Mutations in a nanobody designed against a LysR family regulator

The target is a LysR family transcriptional regulator from Pseudomonadota, possibly a single domain of it: MATDLDDLNDFVAVARARGFREAARTAGTSASRLSDTVRRLEAQLGVRLFNRTTRSVALTQAGQELLARLAP

The starting binder is a nanobody, numbered sequentially along its chain: EVQLAESGGGLVEPGGSLRLSCAASGRTSSIVLMGWGRQAPGKQRELVATIGRGGSTKYVDSVKGRFTISRDNAKNTVYLQMNSLKPEDTAVYYCNALWFSSSSRLAESWGQGTQVTVSS

All structures and binding outcomes here are computed predictions, and none comes from an experiment.

The first trial changes the binder's Ile31 to Met, in CDR1, where the isoleucine only grazes the target's Leu45. Computed binding stays about the same. Methionine is just as marginal there, which suggests that this side chain contributes little. The starting design remains the template, the best design so far and the one on which the next mutation is made.

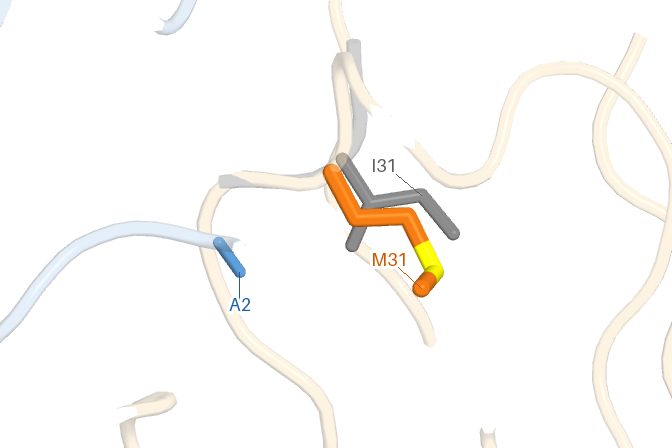
Ile31 to Met near the target's Ala2, with the old side chain in gray, the new one in orange and the target's residues in blue. Throughout, dashed lines are the polar contacts of just the one model drawn; the text follows the consensus of the predictions, so the two can differ.

Trial 2 changes Arg53 to Tyr in the binder's CDR2. The arginine uses its backbone to make a hydrogen bond to the target's Asp4. The calculation has no real preference, and the template keeps Arg53. Tyrosine makes the same bond, presumably because a backbone contact depends little on the side chain.

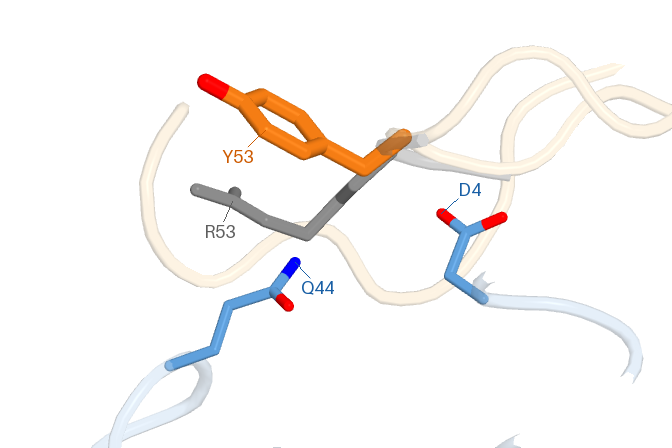
Arg53 to Tyr, with the target's Asp4 and Gln44.

In trial 3 the mutation is Glu108 to Arg, in CDR3, where the glutamate forms a salt bridge with the target's Arg69. Computed binding goes down sharply, and the mutation is dropped. The variant cannot be placed reliably on the target. The likely cause is that an attractive charge pair has become two positive charges facing each other.

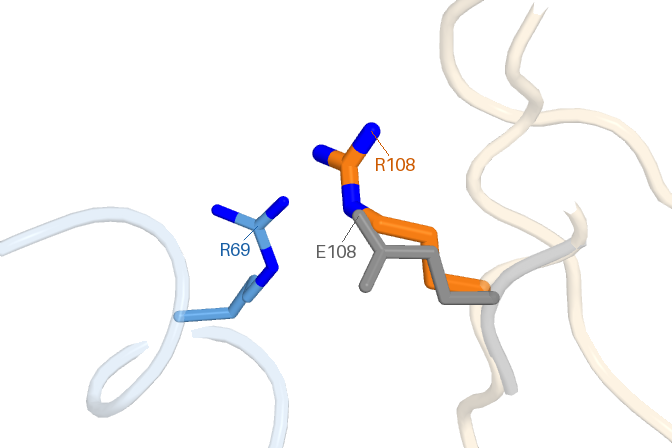
Glu108 to Arg, overlaid on the template's pose, with the target's Arg69.

Trial 4 changes Lys58 to Ile, at a CDR2 position that just brushes the target's Leu5. The calculation disfavors it, so Lys58 stays. No dependable bound arrangement emerges for the variant, and the lysine's faint contact does not explain why.

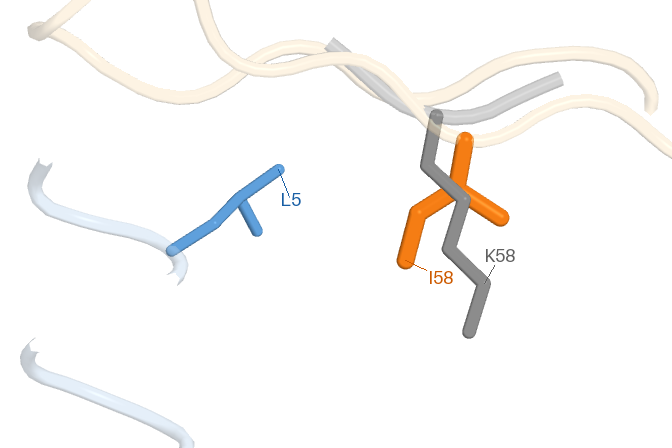
Lys58 to Ile, with the target's Leu5.

Trial 5 changes the binder's Ile31 to Leu, again at the fringe of the target's Leu45. Computed binding is essentially unchanged, as is the template. Leucine also makes only glancing contact, so the three hydrophobic residues seen at this position appear interchangeable.

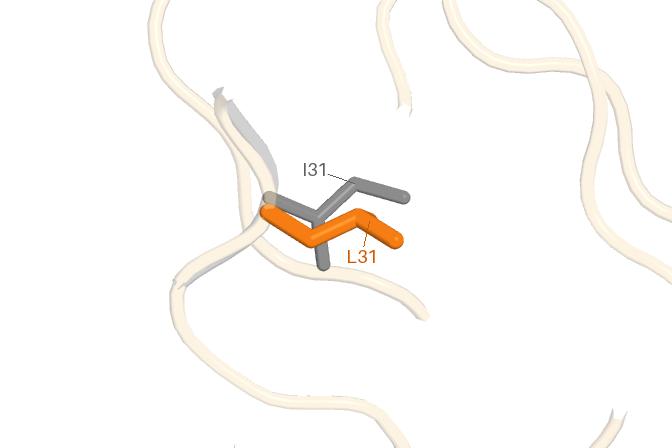
Ile31 to Leu, with no target residue near enough to be drawn.

Trial 6 changes Leu33 to Phe in CDR1, where the leucine rests against the target's Leu5 and Leu8. The calculation rates the variant about level with the template, and it is not kept. Phenylalanine lies against the target's Leu70 instead, while the binder's Val32 and Phe100 gain contacts with the target's Leu66 and Leu49, respectively. The new hydrophobic contacts may simply offset the lost ones.

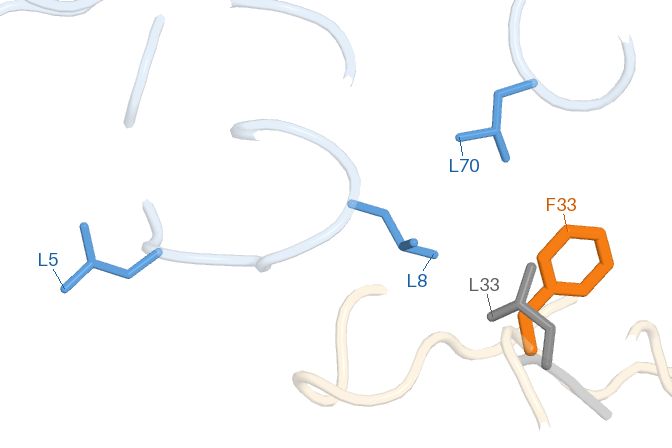
Leu33 to Phe, with the target's Leu5, Leu8 and Leu70.

Trial 7 changes the binder's Leu33 to Met, starting from the same contacts with the target's Leu5 and Leu8. This mutation is favored by the calculation and enters the template. Methionine also switches to the target's Leu70, and the binder's Phe100 again reaches the target's Leu49. The binder's Arg53 gains a hydrogen bond to the target's Gln44 and contact with the neighboring Leu45, while the binder's Ser56 loosens from the target's Leu5. Since phenylalanine also reaches Leu70, that contact alone is unlikely to explain the gain. The slimmer, more flexible methionine may let the adjacent loop settle better.

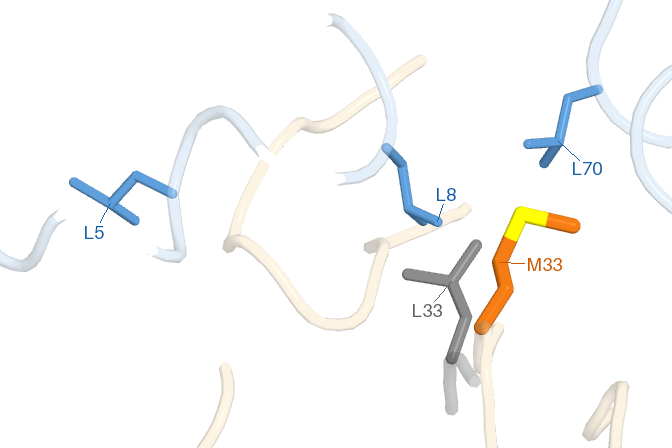
Leu33 to Met, with the target's Leu5, Leu8 and Leu70.

In trial 8 the mutation is Leu106 to Asp. This CDR3 leucine lies against the target's Glu65, Leu66 and Arg69, and its backbone hydrogen bonds to Glu65. The calculation strongly disfavors the change, and Leu106 is retained. The prediction no longer settles on a trustworthy complex. Aspartate probably costs both by removing nonpolar surface and by putting a negative charge beside the target's Glu65.

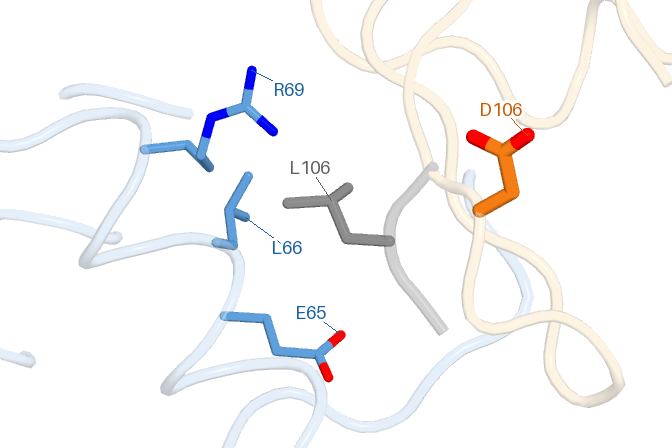
Leu106 to Asp, overlaid on the template's pose, with the target's Glu65, Leu66 and Arg69.

Trial 9 changes Ser56 to Met in CDR2, where the serine scarcely reaches the target's Leu5 and Asn9. Computed binding goes up, and Met56 joins Met33 in the template. The longer side chain rests on the target's Asn9, and the binder's Arg53 gains a salt bridge with the target's Asp7 along with contacts to its Leu8 and Leu41. Part of the benefit may therefore be indirect, through a better seated Arg53.

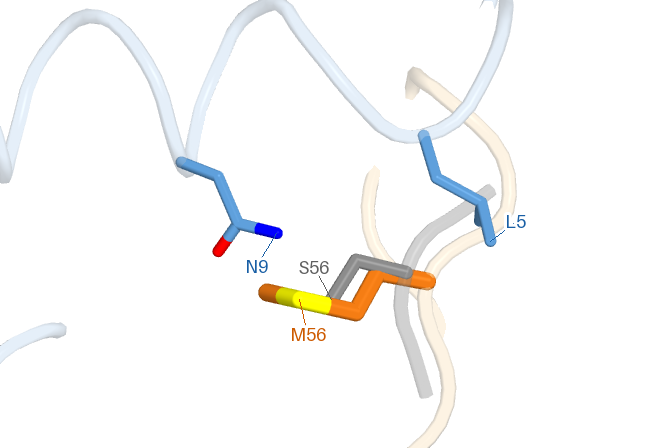
Ser56 to Met, with the target's Leu5 and Asn9.

Trial 10 makes two mutations, Ser30 to Lys in CDR1 and Leu98 to Asn in CDR3. The serine skims the target's Leu45, and the leucine leans on the target's Arg69. The calculation favors the pair, and both are carried forward. Lys30 lies against Leu45, probably through its nonpolar stem, while Asn98 keeps the contact with Arg69 and adds a hydrogen bond to it. The binder's Met33 now touches Arg69 too, and its Lys58 hydrogen bonds to the backbone of the target's Leu70. The binder's Glu108 loses its salt bridge, so that pairing seems dispensable here. Neither mutation is tested alone, and the credit cannot be divided.

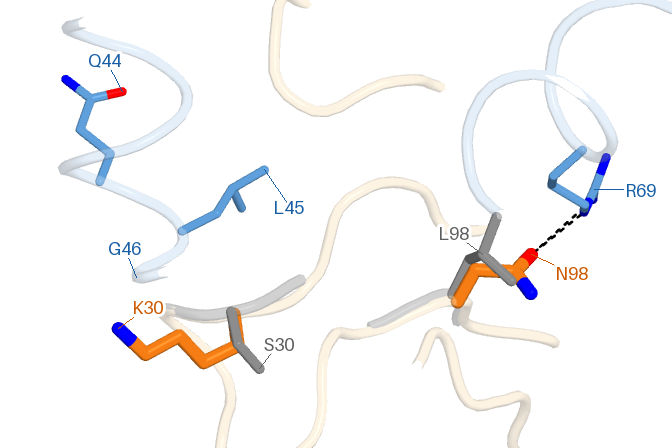
Ser30 to Lys and Leu98 to Asn, with the target's Gln44, Leu45, Gly46 and Arg69.

Trial 11 combines Ser104 to Arg with Arg105 to Val, both in CDR3. The serine touches the target's Val47, and the arginine lies along the target's Gln61 and Glu65, forming a salt bridge with the latter. Computed binding goes down steeply, and neither mutation is kept. Arg104 only grazes the target's Val47 and Ala62, and Val105 finds no lasting contact. The binder also loses the backbone bond from its Leu106 to Glu65, and the contacts of its Arg53 and Phe100 with the target's Leu45 and Leu49, respectively, though its Lys30 gains a hydrogen bond to the Leu45 backbone. A weakened hold on Glu65 is a plausible cause, but the two mutations are not separated.

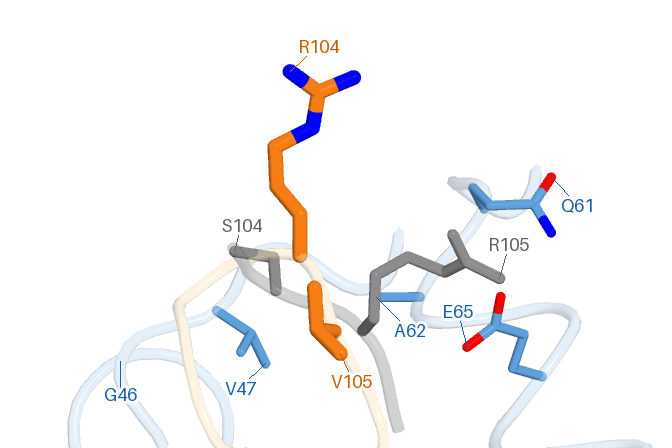
Ser104 to Arg and Arg105 to Val, with the target's Val47, Gln61, Ala62 and Glu65.

Trial 12 changes the binder's Ser104 to Glu, at its contact with the target's Val47. The calculation is indifferent, and serine stays in the template. Glutamate maintains the same contact. The position apparently has room for a longer side chain, although this does not show that arginine alone would be tolerated.

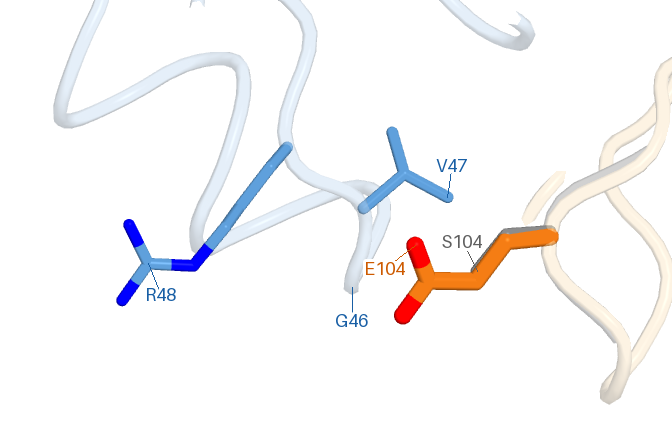
Ser104 to Glu, with the target's Gly46, Val47 and Arg48.

In trial 13 the mutation is Arg53 to Met. By now this binder arginine forms a salt bridge with the target's Asp7, hydrogen bonds to its Gln44 and lies against its Leu8, Leu41 and Leu45. The variant is disfavored by the calculation and set aside. Methionine still touches the leucines and Gln44 but makes neither polar interaction, and the binder's Phe100 slips from the target's Leu49. Hydrophobic contact alone seems unable to replace the charged tip.

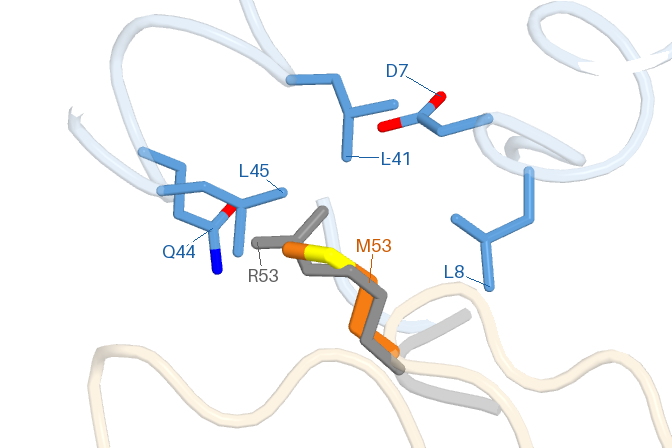
Arg53 to Met, with the target's Asp7, Leu8, Leu41, Gln44 and Leu45.

Trial 14 changes the binder's Arg53 to Gln, starting from that same mix of polar and nonpolar contacts. Computed binding goes down, so the arginine stays. Glutamine preserves the hydrogen bond to the target's Gln44 but gives up the salt bridge and the leucine contacts. The binder's Phe100 loses the target's Leu49 and Leu66, while the binder's Lys30 bonds to the backbone of the target's Leu45 and its Met56 reaches the target's Leu8. Methionine and glutamine each do part of arginine's job, and the missing charge opposite Asp7 may be a cost they share.

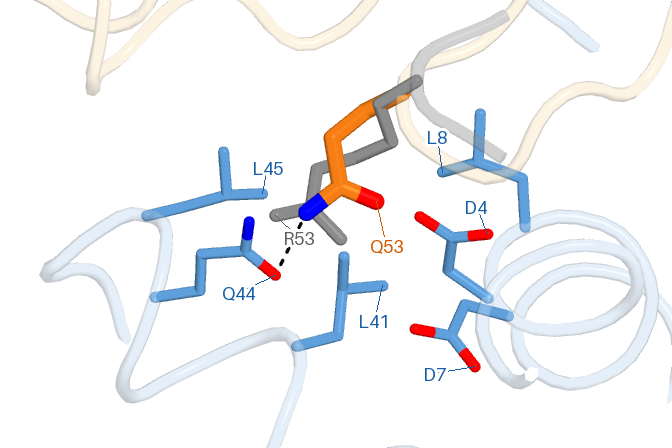
Arg53 to Gln, with the target's Asp4, Asp7, Leu8, Leu41, Gln44 and Leu45.

Trial 15 changes Thr50 to Val in CDR2, where the threonine has only a faint contact with the target's Arg69. The calculation disfavors this heavily, and Thr50 remains. Valine makes no consistent contact with the target. The binder's Phe100 loses the target's Leu49 and Leu66, and the hydrogen bond from the binder's Lys58 moves along the target's backbone from Leu70 to Pro72. The binder's Glu108 regains its salt bridge with Arg69, and its Lys30 bonds to the backbone of the target's Leu45. Direct contacts at position 50 do not explain so large an effect. The two side chains are nearly the same shape, so the hydroxyl may help hold the binding surface in place.

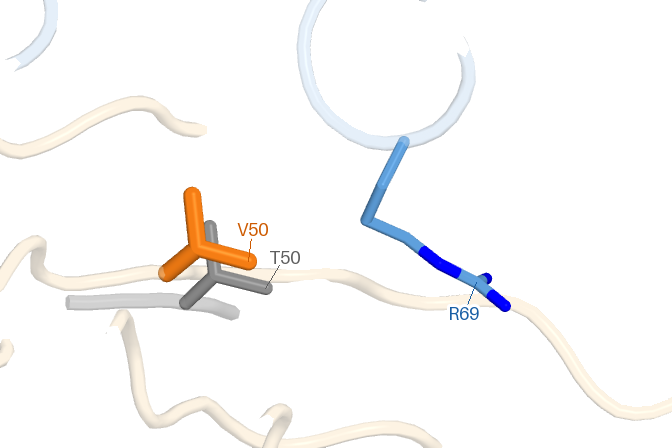
Thr50 to Val, with the target's Arg69.

Trial 16 changes Val32 to Pro in CDR1, where the valine sits among the target's Leu8, Leu45 and Leu66. Computed binding goes down by a wide margin, and the template is unchanged. Proline touches only Leu45. The binder's Arg53 loses that same leucine and its Phe100 loses the target's Leu49 and Leu66, although the salt bridge from the binder's Glu108 to the target's Arg69 returns. Proline restricts the backbone and lacks an amide hydrogen, so it probably distorts the loop and loosens the hydrophobic contacts around it.

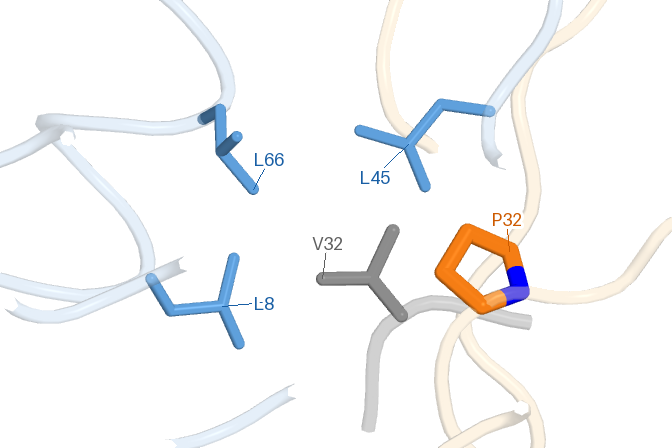
Val32 to Pro, with the target's Leu8, Leu45 and Leu66.

Trial 17 changes Gly54 to Ser, at a CDR2 position in light contact with the target's Asp4, Leu5 and Asp7. Computed binding hardly moves, and glycine is retained. Serine hydrogen bonds to Asp7, and the binder's Arg53 also settles against that residue. The binder's Met56 meets the target's Asp6, and the binder's Lys30 bonds to the backbone of the target's Leu45. The added contacts bring no clear benefit, perhaps because new polar bonds largely replace bonds to water.

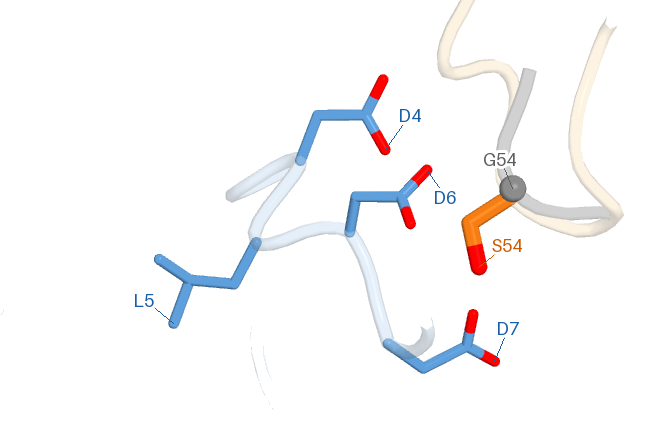
Gly54 to Ser, with the target's Asp4, Leu5, Asp6 and Asp7.

The best design overall is the template from trial 10, carrying Ser30 to Lys, Leu33 to Met, Ser56 to Met and Leu98 to Asn. The calculation strongly favors it over the starting design and predicts its interface with confidence.

Its sequence is: EVQLAESGGGLVEPGGSLRLSCAASGRTSKIVMMGWGRQAPGKQRELVATIGRGGMTKYVDSVKGRFTISRDNAKNTVYLQMNSLKPEDTAVYYCNANWFSSSSRLAESWGQGTQVTVSS

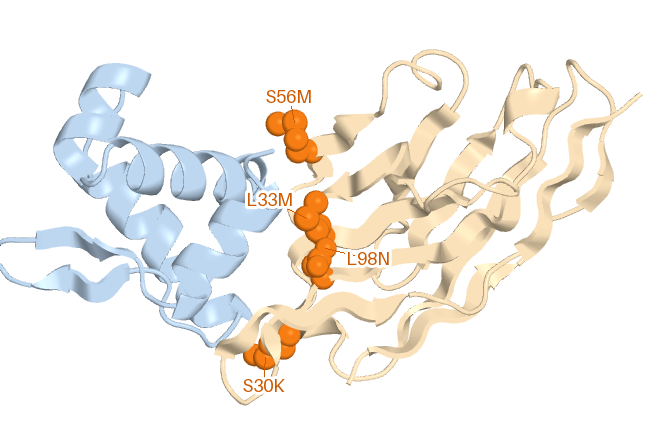
The whole final complex, with the target in pale blue, the binder in pale orange and the side chains that differ from the start as orange spheres.

Against this target, the predictions favor a binder that covers the leucine-rich helical surface with nonpolar side chains. The binder's Val32 meets the target's Leu8, Leu45 and Leu66, and the binder's aromatic Phe100 spans the target's Leu45, Val47, Leu49, Ala62 and Leu66. Flexible methionine is preferred over leucine or phenylalanine at binder position 33, and over serine at 56. At binder position 106, leucine suits the helix bearing the target's Glu65 and Arg69.

Around that surface, the predictions favor matched polar partners. Binder position 53 does best with arginine, whose stem lies on leucines while its tip can reach the target's Asp7 and Gln44. The binder's Arg105 and Leu106 backbone hold the target's Glu65, and the binder's Lys58 bonds to the target's backbone at Leu70. The binder's Lys30 and Asn98 are favored as a pair, facing the target's Leu45 and Arg69.

In the binder, the predictions argue against proline at 32, valine at 50, methionine or glutamine at 53, isoleucine at 58, and arginine at 104 combined with valine at 105. They also strongly disfavor bringing like charges together, as with aspartate at 106 or arginine at 108. The single mutations tried at binder positions 31, 54 and 104 make little difference to computed binding.